Side-chain changes in a minibinder against a DUF3788 protein

The target was a DUF3788 domain-containing protein from Bacillota.

Target sequence: MMEEANRLTDKMCKPTEQQIQEFIGPAGVQRLEKFEVSLDQHYDLKRELRFPFGRQDGWGYRYAHKKSLLCYVFFEEGGIACTLSINDKGAPKVEAMLDQLQPHIQALWRNRYPCGKQGGWLHPKIKTDEDLNDIIALLAIKVSPKKS

Starting minibinder sequence: QKLLSDDEFEIIIREFLKNNPDTKNSMEVAFEQFAKFLKRKYGIVFPDDEEGLEDASDGNVVLSEYRLRRLQHSFADLYDEIFGGDEDEEEEEQ

Structure prediction before any mutation:
Amino acid sequence: MMEEANRLTDKMCKPTEQQIQEFIGPAGVQRLEKFEVSLDQHYDLKRELRFPFGRQDGWGYRYAHKKSLLCYVFFEEGGIACTLSINDKGAPKVEAMLDQLQPHIQALWRNRYPCGKQGGWLHPKIKTDEDLNDIIALLAIKVSPKKS
Amino acid sequence: QKLLSDDEFEIIIREFLKNNPDTKNSMEVAFEQFAKFLKRKYGIVFPDDEEGLEDASDGNVVLSEYRLRRLQHSFADLYDEIFGGDEDEEEEEQ
């Protein structure tokens, strides 16, 4: 049975930072902060609050390196989820390192939402430090780290 | 009557974005304009379009929730490719 967490799906109700923190909870806040610190170490990070894909995904933060999209983080009750894409140039690079990722991330790749011929979108939850590490490895394929 | 394939949507999205560069870094606005374009030119409506759901008898094709989510993701990817790539030119050494 697939687990779906509640999201902030009312486009007309833009959440404040306090509302986001209360919704994702202390564990969600900690994971978000760790994720942002890690991204900032590798990228010239820009963050914007957006409603990019409609009611199924809801409100989230768009993260970019300058103008290049890195990923989105969507707010869930008690946590956060990442949404990222890998294009056709990146897909073979993911395949080359796929066995280095956790099994559930490998499964997300195999069942990716197709975009282009080989690429696609992944929707990993961010529950552990290992999830963060896998997501950052995938983002490095999408956008080469500039620093450290 | 016929749904467009994923490849056909990609072509249409690319042409739409090239012909409508005036959206100022707002993918949400660009997608809203694209939705109107699809309805007008192809008779394709989204499942959350209240008017389209009530007026589907005119030969309009309603996308499933699954097809809509795939379309939104394809649009976002191509939007980023076309409008977000200016600073990525430095990374094309490989």

All structures and binding outcomes described here were computed, not measured.

The first design changed the binder at two sites, Ala76→Lys and Asp88→Glu, and was predicted to weaken binding. Ala76, in helix 4, had rested against target Phe53 and Trp121, whereas Asp88 had no steady partner. The variant could not be placed reliably on the target. A long, charged lysine may fit poorly beside those rings, though the changes were not separated. The starting binder remained the baseline, the best design so far.

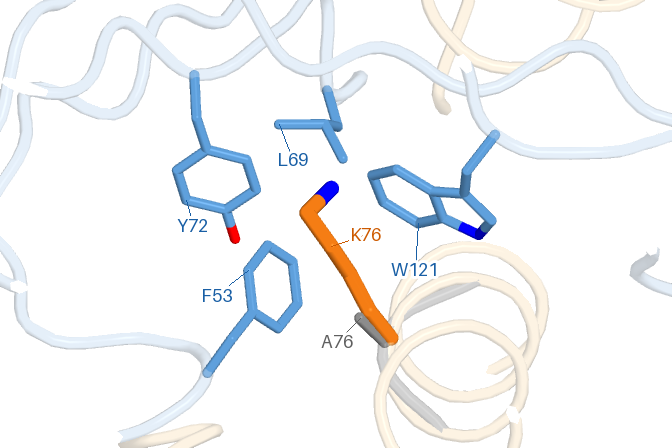
Ala76→Lys overlaid on the earlier pose near target Phe53, Leu69, Tyr72 and Trp121, with the old side chain gray, the new orange and target residues blue. In every panel, a dashed line is a polar contact in that particular model; the text follows the consensus of the predictions, so the two can differ.

Gly84→Val left predicted affinity about the same and was not kept. Glycine and valine in this loop both merely brushed target Lys67 and Ser68, so the added hydrophobic bulk apparently found little to pack against.

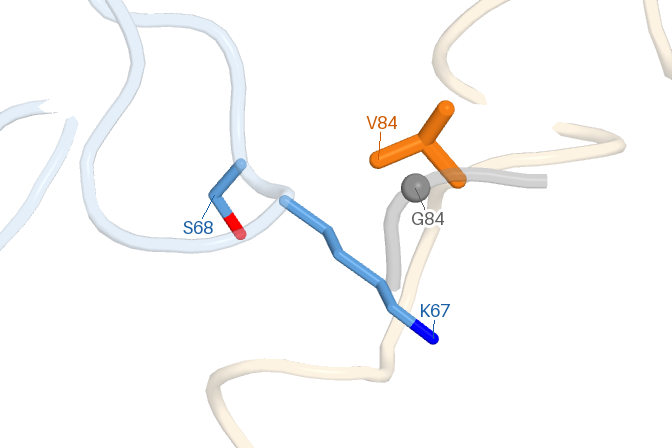
Gly84→Val beside target Lys67 and Ser68.

With Asp88→Asn and Glu91→Gln, predicted affinity hardly moved, and the baseline stood. Neither helix 5 position engaged the target steadily, with or without its charge. Elsewhere, binder Asp77 lost its packing against target Trp121 at no evident cost.

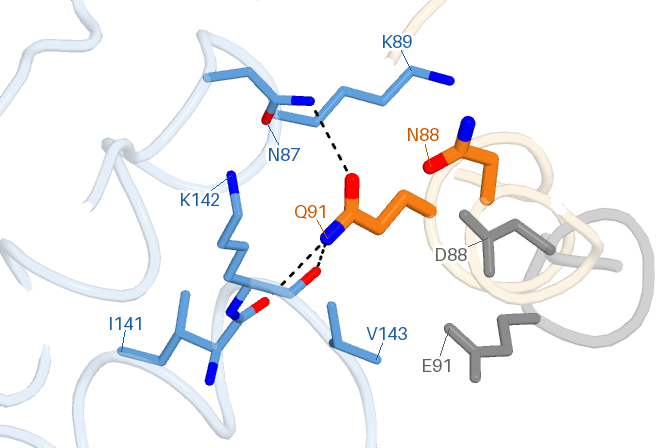
Asp88→Asn and Glu91→Gln, with the old binder overlaid on the new pose, near target Asn87, Lys89, Ile141, Lys142 and Val143.

The pair Glu28→Lys and Arg69→Leu was predicted to destabilize the complex and was dropped. Glu28, in helix 2, had packed against target Phe51 and hydrogen-bonded to its backbone. Arg69, in helix 4, had formed a salt bridge with target Asp57, hydrogen-bonded to Tyr113 and His123, and lain against Gln56 and Tyr113. No dependable pose emerged. Leucine cannot supply those polar interactions, although the charge reversal at position 28 may also have mattered.

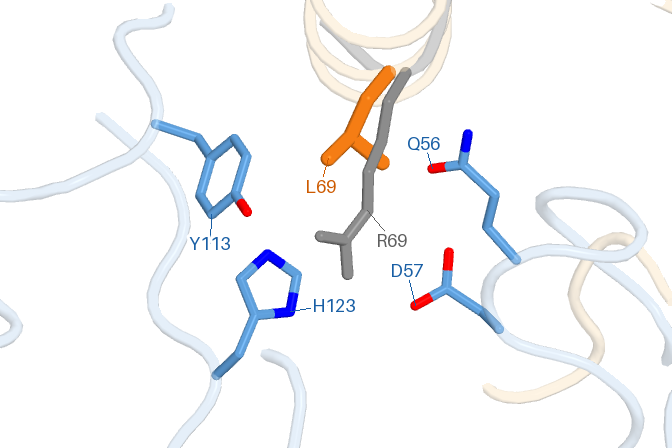
Arg69→Leu overlaid on the earlier pose, with target Gln56, Asp57, Tyr113 and His123.

Next came Tyr66→Glu and Gln72→Leu, both in helix 4, and predicted affinity rose. Leu72 gave up glutamine's hydrogen bond to the backbone of target Phe53 but still packed against that residue, a natural partner for a nonpolar side chain. Glu66 grazed target Gln56, where tyrosine had made no lasting contact. The binder shifted, losing the contacts of its Met27 and Glu32 with target Pro52 and Lys11, and a backbone hydrogen bond from His73 to target Trp121. Neither change could be credited alone, and both entered the baseline.

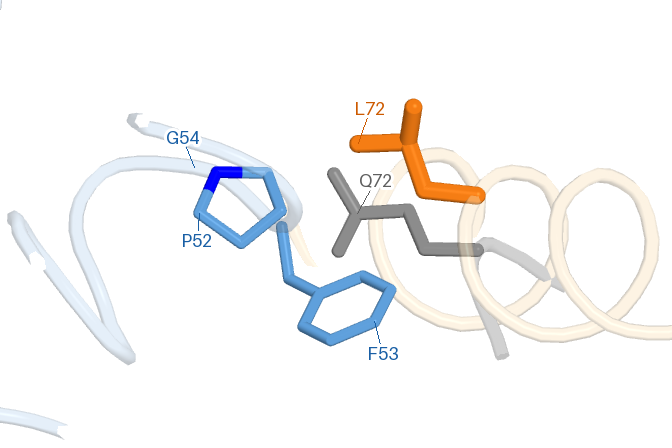
Gln72→Leu beside target Pro52, Phe53 and Gly54.

Asp80→Gln was predicted to weaken binding and was set aside. Asp80, in helix 4, had packed against target Leu69 and hydrogen-bonded to its backbone. With glutamine, the binder's placement became uncertain, suggesting that this site favors aspartate's charge, its shorter reach, or both.

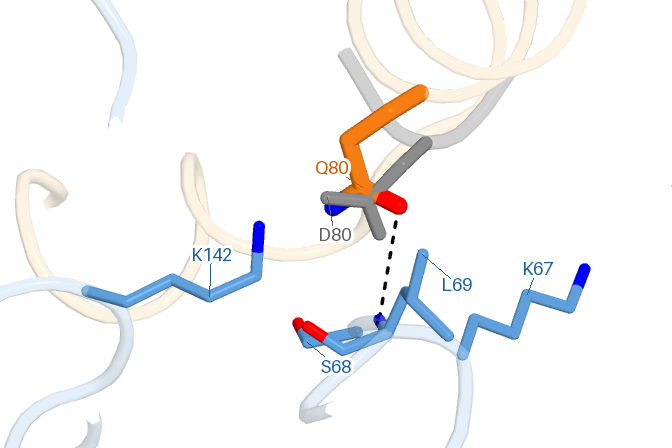
Asp80→Gln with target Lys67, Ser68, Leu69 and Lys142.

After Asp77→Ser, predicted affinity increased greatly. The helix 4 aspartate had hydrogen-bonded to target Ser85 and Trp121 and packed against Cys115 and Trp121. Serine retained only the tryptophan packing, while binder Asp80 gained a salt bridge with target Lys142. Stripping water from a carboxylate is costly, and the old hydrogen bonds may not have repaid that cost. This design became the baseline.

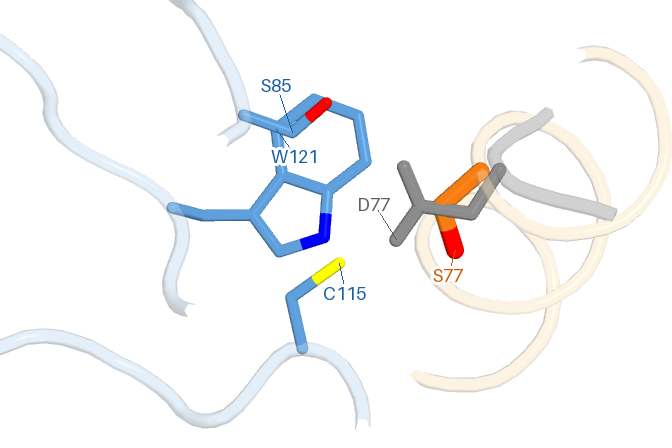
Asp77→Ser beside target Ser85, Cys115 and Trp121.

Combining His73→Tyr with Asp80→Gln was predicted to destabilize the complex severely, so neither was kept. Tyr73 preserved histidine's packing against target Phe53 and Trp121, reached His123 and hydrogen-bonded to Asp57. In a shifted pose, Gln80 lay against target Ser68 and Leu69, hydrogen-bonded to the backbone of Lys67 instead of Leu69, and lacked the Lys142 salt bridge. Having already been unfavorable alone, Asp80→Gln was the likelier cause.

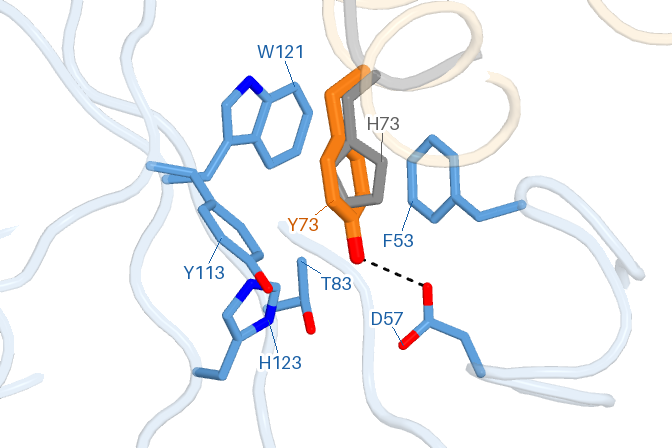
His73→Tyr among target Phe53, Asp57, Thr83, Tyr113, Trp121 and His123.

The next design carried Thr23→Leu and Glu65→Pro, and predicted affinity fell steeply. Loop position 23 had no steady target contact in either form. Glu65 had formed a salt bridge with target Arg55, whereas proline only skimmed Gln56. Proline also lacks a backbone amide hydrogen and may have disturbed helix 4, making it the more plausible culprit. The baseline was retained.

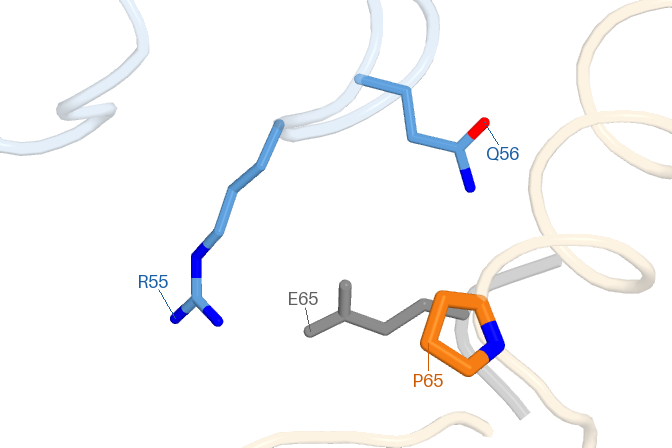
Glu65→Pro beside target Arg55 and Gln56.

Together, Glu65→Asn and Arg69→Met were predicted to weaken binding greatly and were discarded. In the baseline, Glu65 paired with target Arg55, while Arg69 paired with target Asp57 and leaned on Gln56. The variant had no trustworthy pose, but neutral replacements cannot form salt bridges, which suggests that complementary charges matter along this target loop.

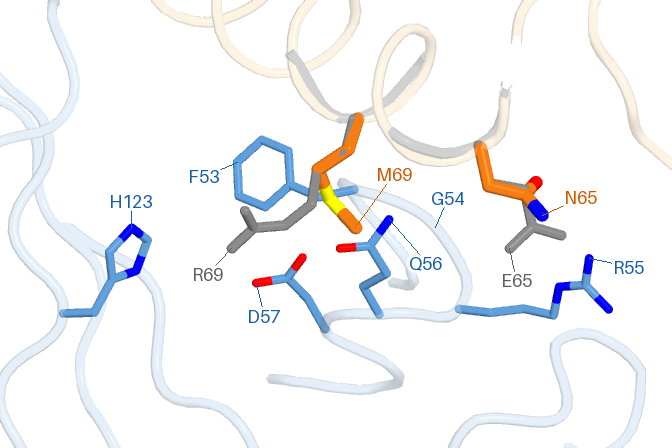
Glu65→Asn and Arg69→Met overlaid on the earlier pose, with target Phe53 through Asp57 and His123.

Lys24→His with Glu28→Asp was predicted to stabilize the complex, and both joined the baseline. His24, in a loop, lightly touched target Lys67, where lysine had had no steady partner. Asp28, like the glutamate before it, packed against target Arg50 and formed salt bridges with Arg50 and Arg62. Binder Ala76 lost its packing against target Phe53. These contacts did not explain the gain.

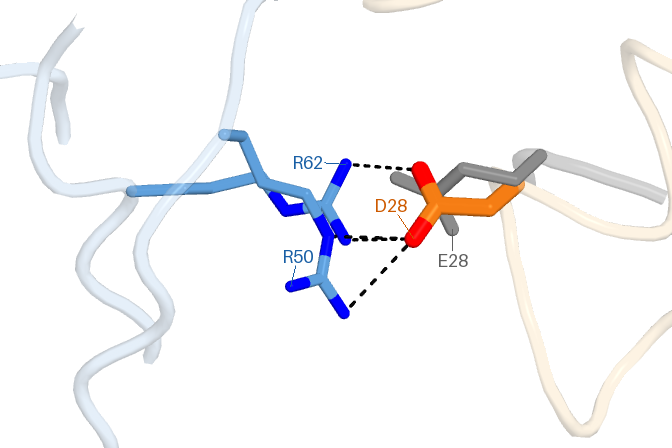
Glu28→Asp with target Arg50 and Arg62.

Arg70→Lys and His73→Tyr left predicted affinity essentially unchanged and were not adopted. Lysine lay against target Tyr113 as arginine had. Tyrosine kept the contacts with target Phe53 and Trp121, added Tyr113 and His123, and hydrogen-bonded to Asp57. Binder Ala76 regained target Phe53, while binder Asp48 lost a salt bridge with target Arg55. Tyrosine thus seemed tolerable with Asp80 present, but its extra contacts brought no net benefit here.

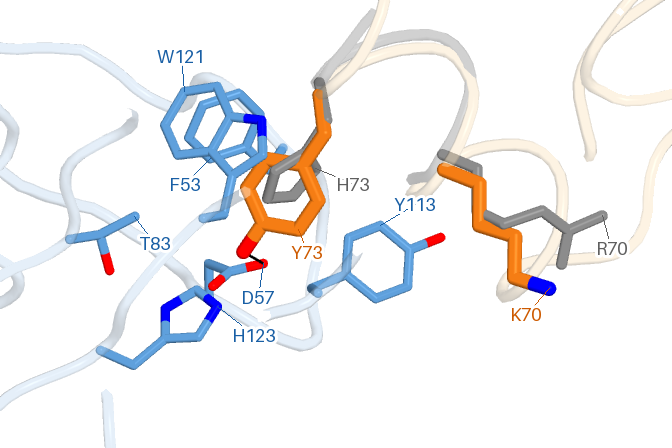
Arg70→Lys and His73→Tyr among target Phe53, Asp57, Thr83, Tyr113, Trp121 and His123.

When Asp28→Glu was made alone, predicted affinity decreased. Glutamate held its packing and salt bridge with target Arg50 but lost Arg62, and new packing of binder His73 and Ala76 against target Tyr113 and Phe53 did not compensate. Because His24 stayed in place, this reversal pointed to Asp28 as a source of the earlier gain. Glutamate had reached both arginines in an earlier baseline, so the shorter aspartate may simply position its charge better. Asp28 stayed.

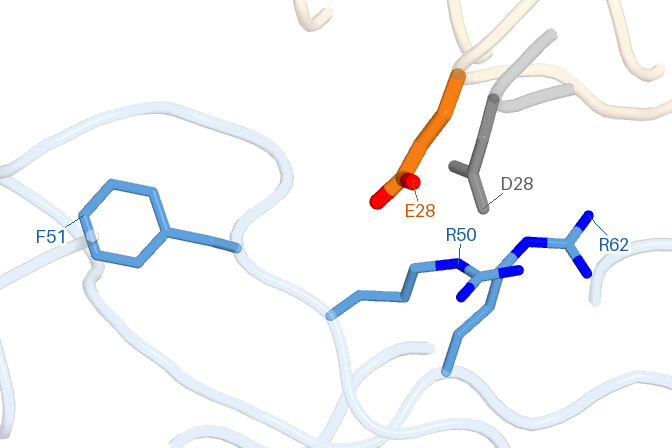
Asp28→Glu beside target Arg50, Phe51 and Arg62.

Pairing Asp28→Glu with Glu65→Pro made predicted affinity fall sharply, and the baseline held. Position 28 again lost target Arg62, and binder positions 65 and 48 both lost their salt bridges with target Arg55. The pose moved, with binder Met27 and Ala76 settling against target Pro52 and Phe53. The drop exceeded that for Asp28→Glu alone, implying an added penalty from proline.

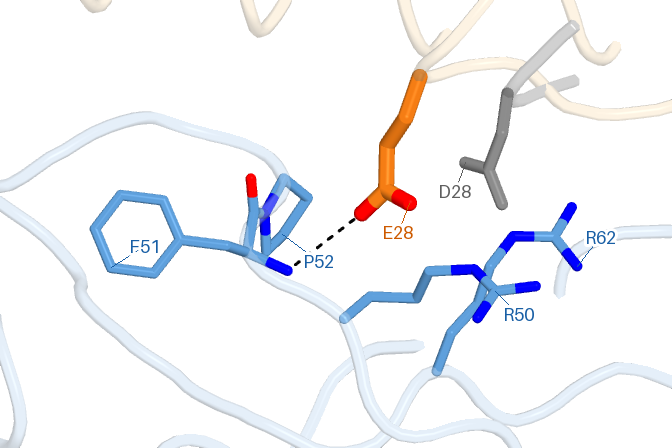
Asp28→Glu with target Arg50, Phe51, Pro52 and Arg62.

A design bearing Asp28→Glu and Ala76→Glu was predicted to weaken binding and was not carried forward. Ala76 had only grazed target Phe53, Leu69, Tyr72 and Trp121. Glu76 packed against them all, hydrogen-bonded to Tyr72 and formed a salt bridge with target Arg62, which position 28 again lost. The outcome resembled that of Asp28→Glu alone, so filling this space offered no clear rescue.

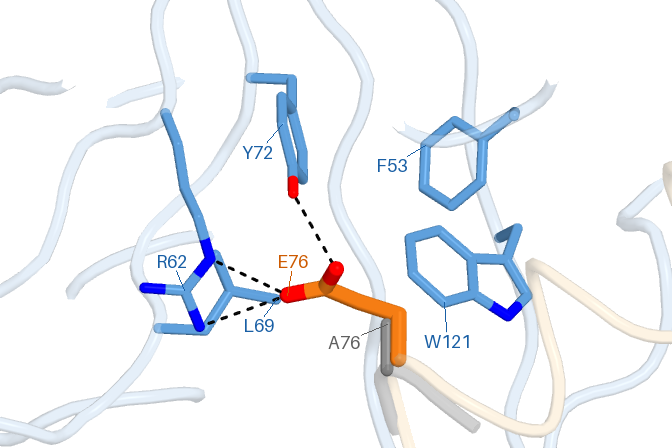
Ala76→Glu among target Phe53, Arg62, Leu69, Tyr72 and Trp121.

Glu50→Pro, in helix 3, had little effect on predicted affinity, and the baseline was kept. Neither residue engaged the target steadily. The salt bridge from binder Asp48 to target Arg55 disappeared, suggesting that it was dispensable.

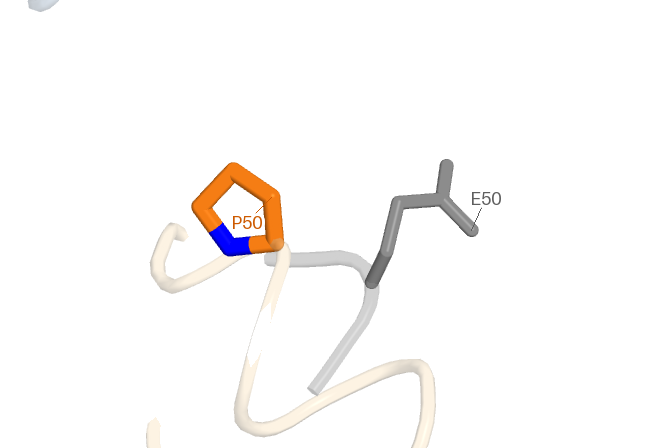
Glu50→Pro, with no target residue near enough to be drawn.

With Met27→Phe and Asp28→Asn, predicted affinity decreased greatly, and both changes were rejected. Met27 had brushed target Arg62 and Tyr72, and phenylalanine brushed only Tyr72. Asn28 still lay against target Arg50 but had no salt bridge to either arginine, and binder Asp48 lost target Arg55. Asparagine is close to aspartate in size, so the missing charge was the likeliest explanation, although an effect of phenylalanine could not be excluded.

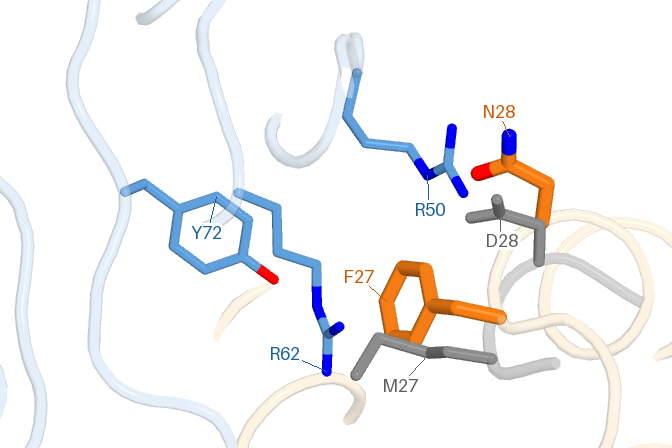
Met27→Phe and Asp28→Asn with target Arg50, Arg62 and Tyr72.

The best design overall carried Lys24→His, Glu28→Asp, Tyr66→Glu, Gln72→Leu and Asp77→Ser. It was predicted to bind far more strongly than the starting binder, and its interface was modelled with confidence.

Final minibinder sequence: QKLLSDDEFEIIIREFLKNNPDTHNSMDVAFEQFAKFLKRKYGIVFPDDEEGLEDASDGNVVLSEERLRRLLHSFASLYDEIFGGDEDEEEEEQ

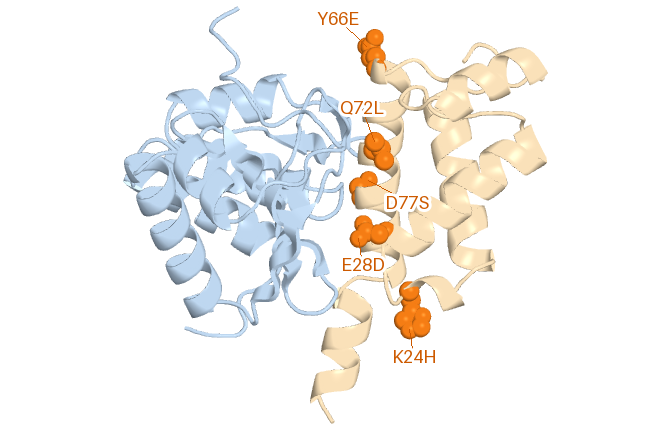
The whole final complex, with the target pale blue, the binder pale orange and side chains that differ from the start as orange spheres.

Against this target, the predictions favor a binder that surrounds an uncharged patch with complementary charges. Binder position 28 does best as aspartate, facing target Arg50 and Arg62. Along helix 4, Glu65 pairs with target Arg55, Arg69 with target Asp57, and Asp80 with target Lys142 and the backbone of Leu69. The target's aromatic Phe53 and Trp121 are suited by a nonpolar leucine at binder position 72, a histidine or tyrosine ring at 73, alanine at 76 and, most clearly, a small neutral serine at 77. Binder Arg70 adds packing against target Tyr113, and the backbone of binder Gly85 hydrogen-bonds to target Ser68.

The predictions disfavor lengthening Asp28 to glutamate, proline at 65, aspartate at 77 and glutamine at 80. On the less certain evidence of paired changes, they also disfavor removing the negative charge at 28, neutralizing 65 and 69, and placing lysine at 76. The changes tried at the peripheral positions 50, 84, 88 and 91 offered no predicted gain.